The target was a cytochrome c domain-containing protein from Bacteroidota.

Target sequence: MKYLPKSKWKKAGLILLLLFGLFQFYPRPEKNISSVEAKNSIENLFPIPDSVLTILKTACYDCHSNNTRYPWYSNIQPVALFLNKHIVEGKKELNFDEFGTYTGRRQQSKLKAIASQVKDGDMPLSSYKAMHKEARLSDEERNLVTNWFRNQLNSLNR

Starting minibinder sequence: SEEEIEELKFSLMILAAAIATVQLFLFYQDENGGDEEETEEAIEIMDELMERFNETAEKLDEAENQ

Backbone model:
Amino acid sequence: MKYLPKSKWKKAGLILLLLFGLFQFYPRPEKNISSVEAKNSIENLFPIPDSVLTILKTACYDCHSNNTRYPWYSNIQPVALFLNKHIVEGKKELNFDEFGTYTGRRQQSKLKAIASQVKDGDMPLSSYKAMHKEARLSDEERNLVTNWFRNQLNSLNR
Amino acid sequence: SEEEIEELKFSLMILAAAIATVQLFLFYQDENGGDEEETEEAIEIMDELMERFNETAEKLDEAENQ
């Protein structure tokens, strides 16, 4: 039976703490913040009820727009790197501030995807809901958003 | 007191490391389709850590301002 000395564990823990501390000096990604008015925002394409818009801003825009709200612990490495990865990937998949630049077919695809993923609970992600309690949507809020996006999709399909 | 201030600073450092660790776990669960029960437990742990962090930060602020 292999016995590991306690001093080895203390040394390993100290090394890990030092590496974690040194990692805090690793450059943080550029913050996702824009002062430019989003002329092509989905808000400028559709009359969005205030109830739906509030949900989009509290639960979706941080990863799907050009402006993210940053909690204080988002600056802790490596959280900062992983958060940026999620924002970059989320904007690449869907950017509400650039929705008007999408082709009609892409707009239809995204409206359908939003409705499906919100309905199924796939969005918002659990890691995001941990950062933002207000993004933990009730069934009523989930249905409100889902139904609105389905109605917009049906309107486009006319 | 200086001893209280140092204890509070140490507690905040531990809580911040714990918060970051839980957040990284949640990123991992999102990336890899993690178990729903484990994910929900991690969110509950995060809520508790944030509450304790905020309470400890308030105590430190009070101790430093006399």
């Amino acid at each position: 039976m292999k016995y590991l000395p306690k001093s080895k564990w203390k040394k390993a823990g100290l090394i890990l703490l030092l590496l974690f501390g040194l990692f805090q000096f690793y450059p943080r990604p550029e913050k996702n913040i824009s002062s430019v008015e989003a002329k092509n925002s989905i808000e400028n394409l559709f009359p969005i009820p205030d109830s739906v818009l509030t949900i989009l801003k509290t639960a979706c825009y941080d990863c799907h727009s050009n402006n993210t709200r940053y909690p204080w612990y988002s600056n802790i490495q490596p959280v900062a790197l992983f958060l940026n990865k999620h924002i970059v990937e989320g904007k690449k998949e869907l950017n509400f501030d650039e929705f008007g630049t999408y082709t009609g077919r892409r707009q239809q695809s995204k409206l359908k995807a939003i409705a499906s993923q919100v309905k199924d609970g796939d969005m918002p992600l659990s890691s995001y809901k941990a950062m933002h309690k207000e993004a933990r949507l009730s069934d009523e809020e989930r249905n409100l958003v889902t139904n609105w996006f389905r109605n917009q999709l049906n309107s486009l399909n006319r | 007191s200086e001893e209280e201030i140092e204890e509070l600073k140490f507690s905040l450092m531990i809580l911040a490391a714990a918060i970051a660790t839980v957040q990284l776990f949640l990123f991992y669960q999102d990336e890899n389709g993690g178990d729903e029960e484990e994910t929900e437990e991690a969110i509950e742990i995060m809520d508790e850590l944030m509450e304790r962090f905020n309470e400890t930060a308030e105590k430190l602020d009070e101790a430093e301002n006399q």

All structures and binding outcomes described here were computed, not measured.

Round 1 introduced Ala17Phe and Phe27Tyr into the binder's first helix. Ala17 had no persistent target contact, while Phe27 lay against target Val79, Phe82, Leu83, His86 and Ser127. Relative to the starting design, predicted binding was stronger, and the variant became the reference. Binder Phe17 reached target Leu17 and Phe20, Tyr27 retained target Phe82, His86 and Ser127, and binder Ala16 and Ala20 switched their contacts to target Phe20. Covering this additional hydrophobic patch probably helped, although neither change was tested alone.

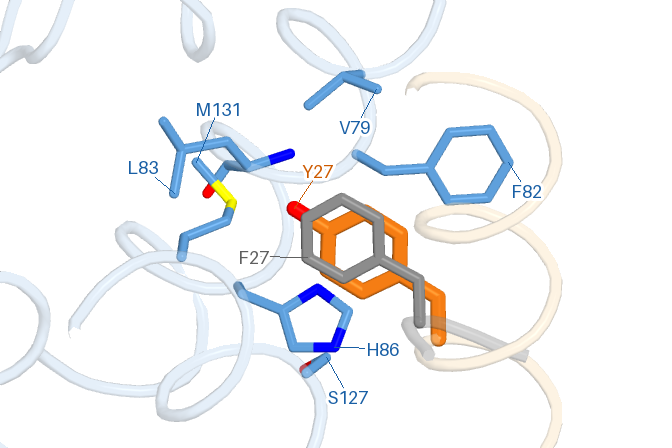
Phe27Tyr beside target Phe82, His86 and Ser127, with the old side chain gray, the new one orange and target residues blue. Here and below, any dashes link polar atoms that lie close in one sampled model; the text follows the consensus of the predictions, so the two can differ.

Round 2 combined Ala16Val and Ala20Asp, replacing alanines that touched target Phe20. The pair was predicted to leave the interaction about as it was, and the reference stood. Val16 added target Trp72 and Ile76, and Asp20 added target Ile76 and Val79. Binder Asp30 lost its hold on target Ser126, which may have offset these gains.

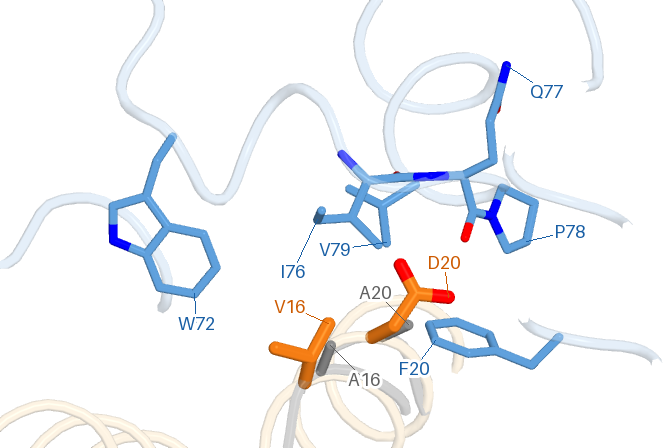
Ala20Asp and Ala16Val with target Phe20, Trp72, Ile76 and Val79.

Round 3 paired Ala16Leu with Asp47Glu. Ala16 touched target Phe20; Asp47, in the second helix, met target Lys133 and formed a salt bridge with target Arg136. The variant was predicted to lose affinity and was dropped. Leu16 additionally reached target Trp72 and Ile76, and Glu47 kept the salt bridge. Contacts with target Leu17 and Ala130 were lost elsewhere, so either longer side chain may have shifted the fit.

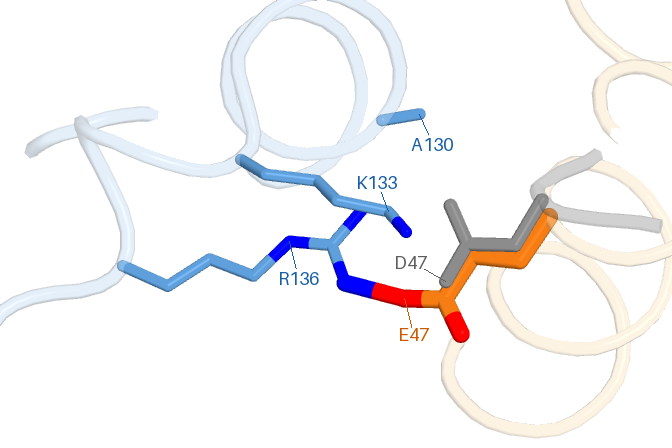
Asp47Glu with target Ala130, Lys133 and Arg136.

Round 4 tested Ala20Leu and Gln23Lys. Ala20 touched target Phe20, while Gln23 rested on target Val79 and Met131 and hydrogen-bonded to the backbone of target Ser127. Against the reference, predicted binding was far weaker, and neither change was kept. The binder could not be placed reliably. Leucine may have crowded the interface, or lysine may have put a charge among hydrophobic residues at the expense of the hydrogen bond.

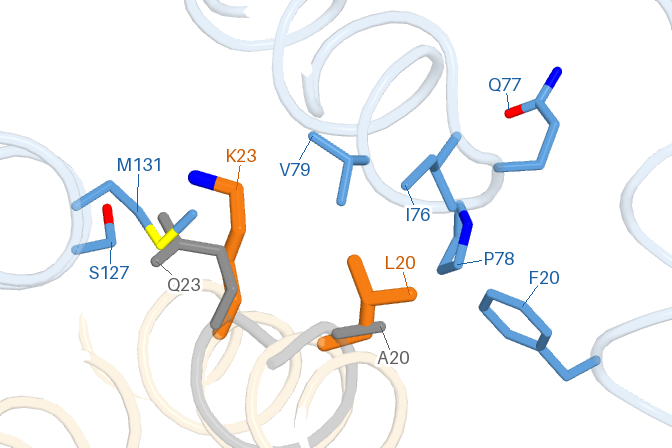
Ala20Leu and Gln23Lys with target Phe20, Val79, Ser127 and Met131.

Round 5 made Tyr27Leu and Asn54Gln. Tyr27 contacted target Phe82, His86 and Ser127, and Asn54 grazed target Trp72. Together the changes weakened the modelled interaction and were discarded. Leu27 kept the same partners, Gln54 had no lasting contact, and binder Asp30 lost its packing against target Ser127. Leucine plausibly matched the target's rings less well than a flat aromatic side chain did.

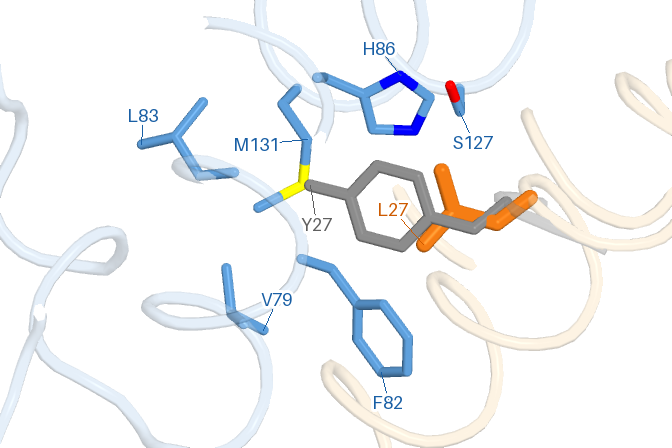
Tyr27Leu with target Phe82, His86 and Ser127.

Round 6 brought Lys9Ala and Asn54Asp. Lys9 had no regular partner on the target, and Asn54 only brushed target Trp72. The variant was predicted to keep roughly the affinity of the reference, which remained in place. Ala9 and Asp54 were as peripheral as their predecessors, which probably explained why altering their charges mattered little.

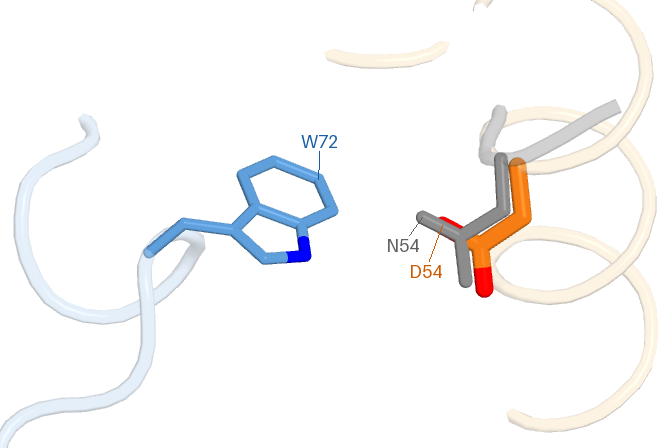
Asn54Asp with target Trp72.

Round 7 combined Ala20Val and Leu24Lys. Ala20 met target Phe20, and Leu24 lay on target Pro78 and Phe82. Compared with the reference, predicted binding was far weaker, and the pair was rejected. Val20 added target Ile76, Pro78 and Val79, but Lys24 retained only target Phe82, and binder Ala16 lost target Phe20. A charge on this hydrophobic surface was a likely cost, possibly compounded by the bulk of valine.

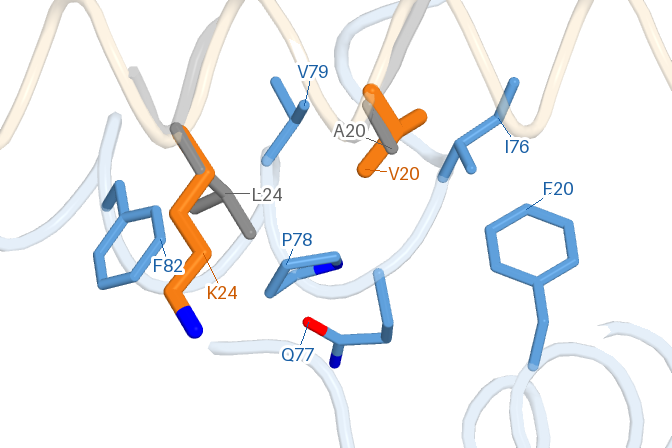
Ala20Val and Leu24Lys with target Phe20, Pro78, Val79 and Phe82.

Round 8 tested Met13Tyr and Glu31Asp. Met13 touched target Leu17 and Phe20, while Glu31 formed a salt bridge with target Lys85. The changes were predicted to strengthen the interaction, and both entered the reference. Tyr13 kept the methionine's partners, added target Gly21 and hydrogen-bonded to the backbone of target Leu17 and Gly21. Asp31 only skimmed target Lys85 and His86 in this model. A ring anchored by its hydroxyl offered a plausible explanation, though its contribution was not isolated.

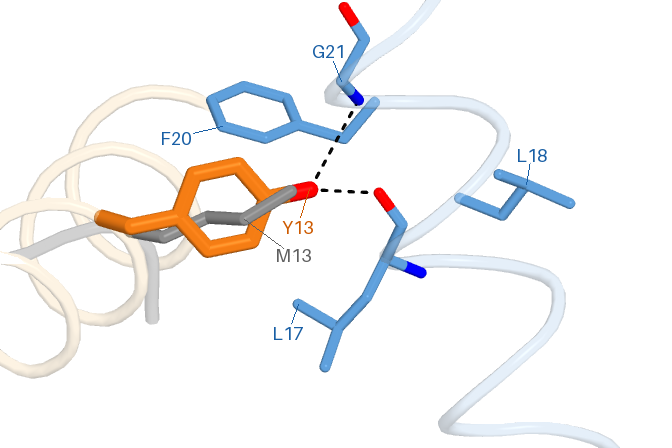
Met13Tyr with target Leu17, Phe20 and Gly21.

Round 9 paired Leu26Gln with Asp47Glu. Leu26 rested on target Ser127, and Asp47 engaged target Lys133 and Arg136. The variant was predicted to lose a great deal of affinity and was set aside. No dependable binding arrangement emerged. Since Glu47 had allowed one in round 3, replacing the nonpolar Leu26 may have added to the damage.

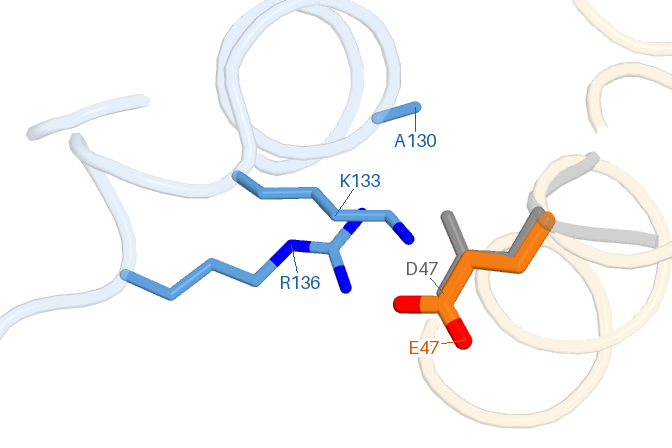
Asp47Glu with target Lys133 and Arg136, the variant superimposed on the earlier design's pose.

Round 10 combined Thr39Val with Asp47Glu. Thr39 lightly touched target Ser126, while Asp47 met target Lys133 and Arg136. Relative to the reference, predicted binding was weaker, and neither change was retained. Val39 stayed marginal; Glu47 preserved the salt bridge to target Arg136 but left target Lys133. Glutamate had now accompanied three setbacks, suggesting that the shorter aspartate suited this site better.

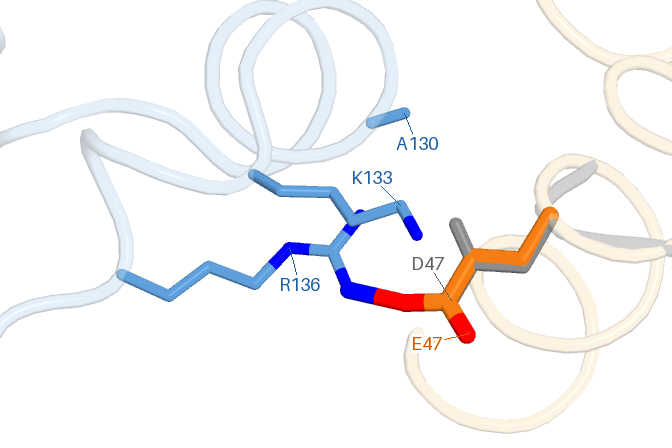
Asp47Glu beside target Ala130, Lys133 and Arg136.

Round 11 introduced Ala20Gly and Leu24Arg. Ala20 contacted target Phe20, and Leu24 covered target Pro78 and Phe82. The pair weakened the computed interaction and was dropped. Gly20 merely grazed target Ile76 and Val79, whereas Arg24 kept the leucine's partners. Glycine removed a packing methyl group and tends to destabilize helices, and arginine brought charge to a nonpolar patch; either could have been responsible.

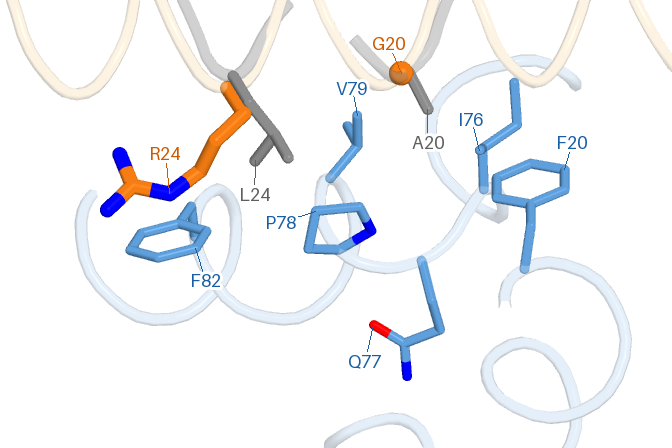
Leu24Arg and Ala20Gly with target Phe20, Pro78 and Phe82.

Round 12 made Tyr27Asp and Phe53Ser. Tyr27 lay against target Phe82, His86 and Ser127, and Phe53 against target Trp72. A large loss of affinity was predicted, and the reference was unchanged. Asp27 touched target Phe82 and hydrogen-bonded to target His86 and Ser127, while Ser53 still met target Trp72. The new polar bonds apparently could not make up for the lost aromatic surface.

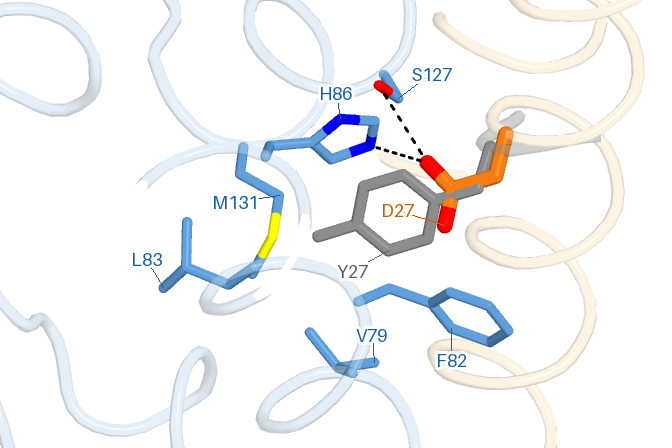
Tyr27Asp with target Phe82, His86 and Ser127.

Round 13 tested Asp30Glu and Phe53Lys. Asp30 sat against target Leu125, Ser126 and Ser127, hydrogen-bonding to the serines' backbone and the Ser127 side chain; Phe53 touched target Trp72. Against the reference, predicted binding was far weaker, and the variant was discarded. Its position on the target was uncertain. Glutamate may have been too long for the hydrogen-bond network, and lysine may have been a poor substitute for a ring.

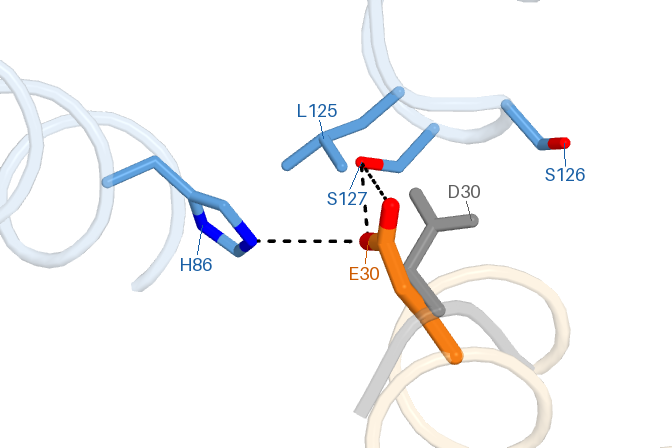
Asp30Glu with target Leu125, Ser126 and Ser127.

Round 14 combined Leu24Val and Tyr27Leu. Leu24 contacted target Pro78 and Phe82, and Tyr27 contacted target Phe82, His86 and Ser127. The predicted effect was a weaker interaction, so neither change was kept. Val24 no longer reached target Pro78, while Leu27 retained the tyrosine's partners. Together with round 5, this suggested that size and shape mattered here as well as hydrophobicity.

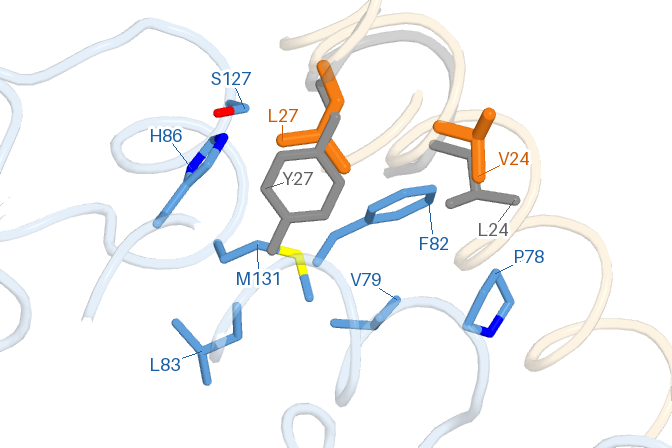
Tyr27Leu and Leu24Val with target Pro78, Phe82, His86 and Ser127.

Round 15 paired Ser1Gly with Ala16Thr. The terminal Ser1 had no stable target contact, and Ala16 touched target Phe20. The variant was predicted to gain affinity and became the reference. Gly1 remained uninvolved, while Thr16 spanned target Phe20 and Ile76. This modest enlargement may have filled a gap, although valine and leucine had also reached target Ile76, alongside other changes, without a net gain, and Ser1Gly could have contributed.

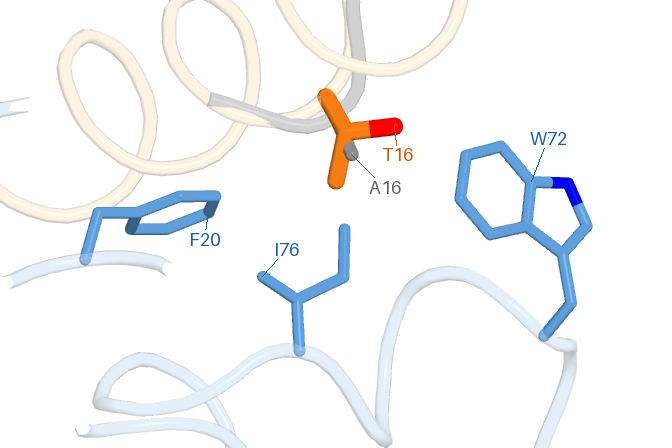
Ala16Thr with target Phe20, Trp72 and Ile76.

Round 16 introduced Glu7Ala and Phe53His. Glu7 lacked a consistent target partner, and Phe53 rested on target Trp72. Compared with the reference, predicted binding was about equivalent, and the changes were not adopted. Ala7 gained no partner, and His53 maintained the contact with target Trp72, suggesting that another flat ring could serve there.

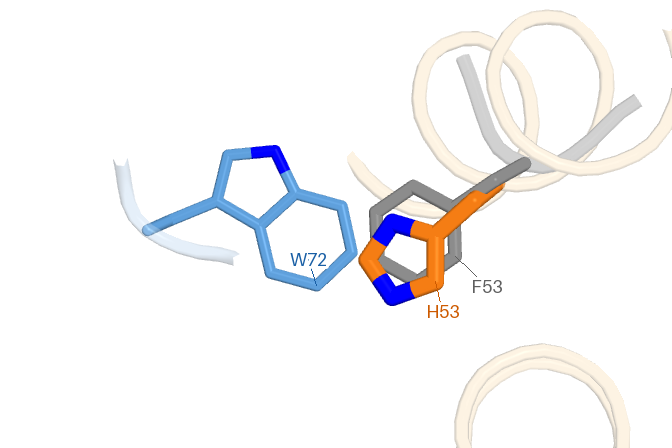
Phe53His with target Trp72.

Round 17 made Tyr13Trp and Ile19Lys. Tyr13 covered target Leu17, Phe20 and Gly21 and hydrogen-bonded to the backbone there; Ile19 brushed target Trp72 and Ile76. The pair weakened the modelled interaction and was rejected. Lys19 settled against target Trp72, but Trp13 lost target Leu17 and the hydrogen bonds. The missing hydroxyl was a likely cause, though the new charge may also have mattered.

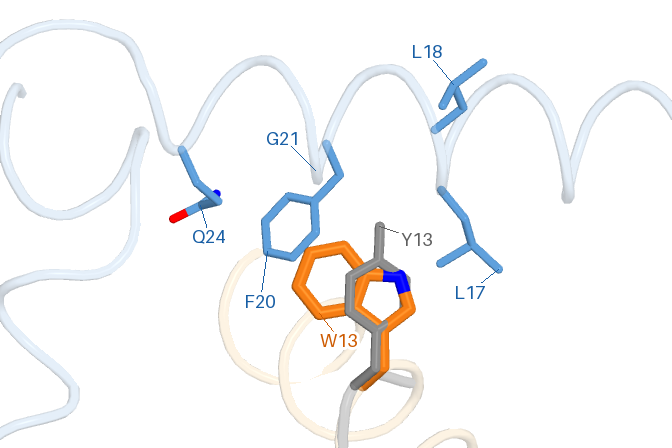
Tyr13Trp with target Leu17, Phe20 and Gly21.

Round 18 tested Asp30Val and Asp31Leu. Asp30 hydrogen-bonded to target Ser126 and Ser127, and in this reference Asp31 formed a salt bridge with target Lys85 and a hydrogen bond with target His86. The variant was predicted to lose much of its affinity and was dropped. No reliable complex was obtained, probably because nonpolar side chains could supply none of these polar interactions.

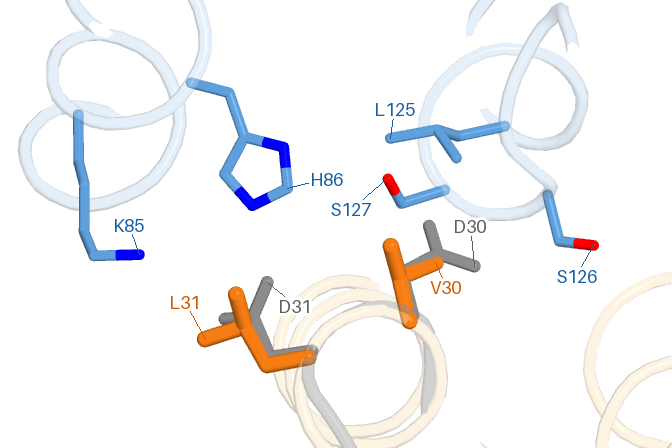
Asp30Val and Asp31Leu with target Lys85, His86, Ser126 and Ser127, the variant superimposed on the earlier design's pose.

Round 19 combined Tyr13Trp and Asp30Ser. Tyr13 hydrogen-bonded to target Leu17 and Gly21, and Asp30 to target Ser126 and Ser127. Relative to the reference, predicted binding was weaker, and neither change was retained. Trp13 covered target Leu17, Phe20 and Gly21 without hydrogen bonds. Ser30 still bonded to the target serines but lost the Ser126 backbone bond and the aspartate's packing. Poorer polar anchoring at either site could have explained the result.

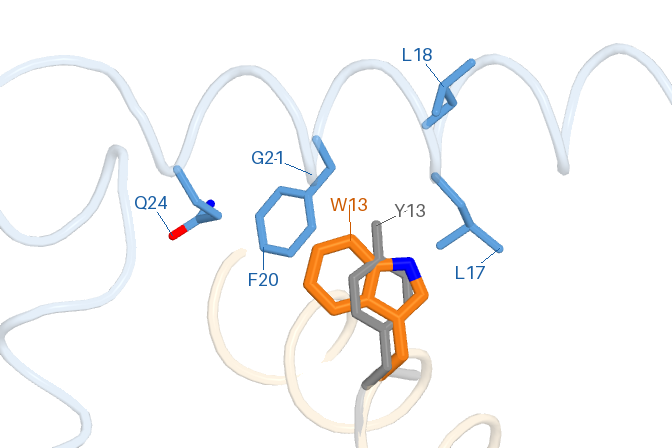
Tyr13Trp beside target Leu17, Leu18, Phe20 and Gly21.

The best design was the reference from round 15, which carried Ser1Gly, Met13Tyr, Ala16Thr, Ala17Phe, Phe27Tyr and Glu31Asp. Its predicted binding was far stronger than that of the starting design.

Final sequence: GEEEIEELKFSLYILTFAIATVQLFLYYQDDNGGDEEETEEAIEIMDELMERFNETAEKLDEAENQ

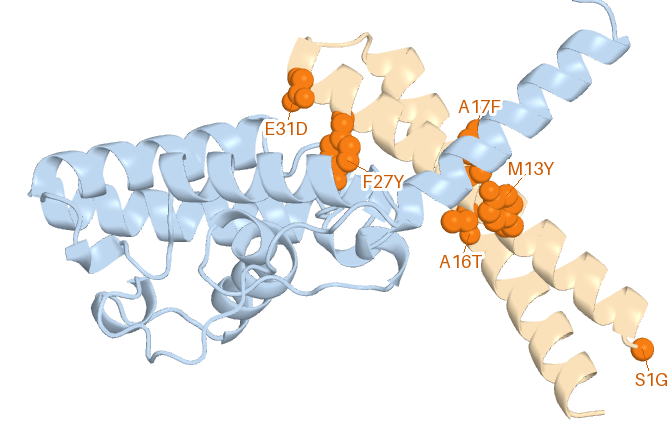
The final complex, with the target pale blue, the binder pale orange and side chains that differ from the start shown as orange spheres.

Overall, the predictions favored a first helix that combined hydrophobic coverage with well-placed polar groups, although the paired changes left individual preferences as inferences. Binder Tyr13 and Phe17 covered target Leu17 and Phe20, with the tyrosine also bonding to the backbone. Compact residues suited binder positions 16 and 20, while binder Leu24 and Tyr27 covered the surface around target Phe82. Binder Gln23 and Asp30, with Leu26 alongside, held the target's Ser126–Ser127 segment, and binder Asp31 paired with target Lys85. On the second helix, the models favored aspartate at position 47 facing target Arg136 and a ring at position 53 facing target Trp72. They argued against positive charge at binder positions 23 and 24, a shorter side chain at 24, glutamine at 26, removal of the rings at 27 and 53, tryptophan at 13, glutamate at 47 and every tested replacement of Asp30.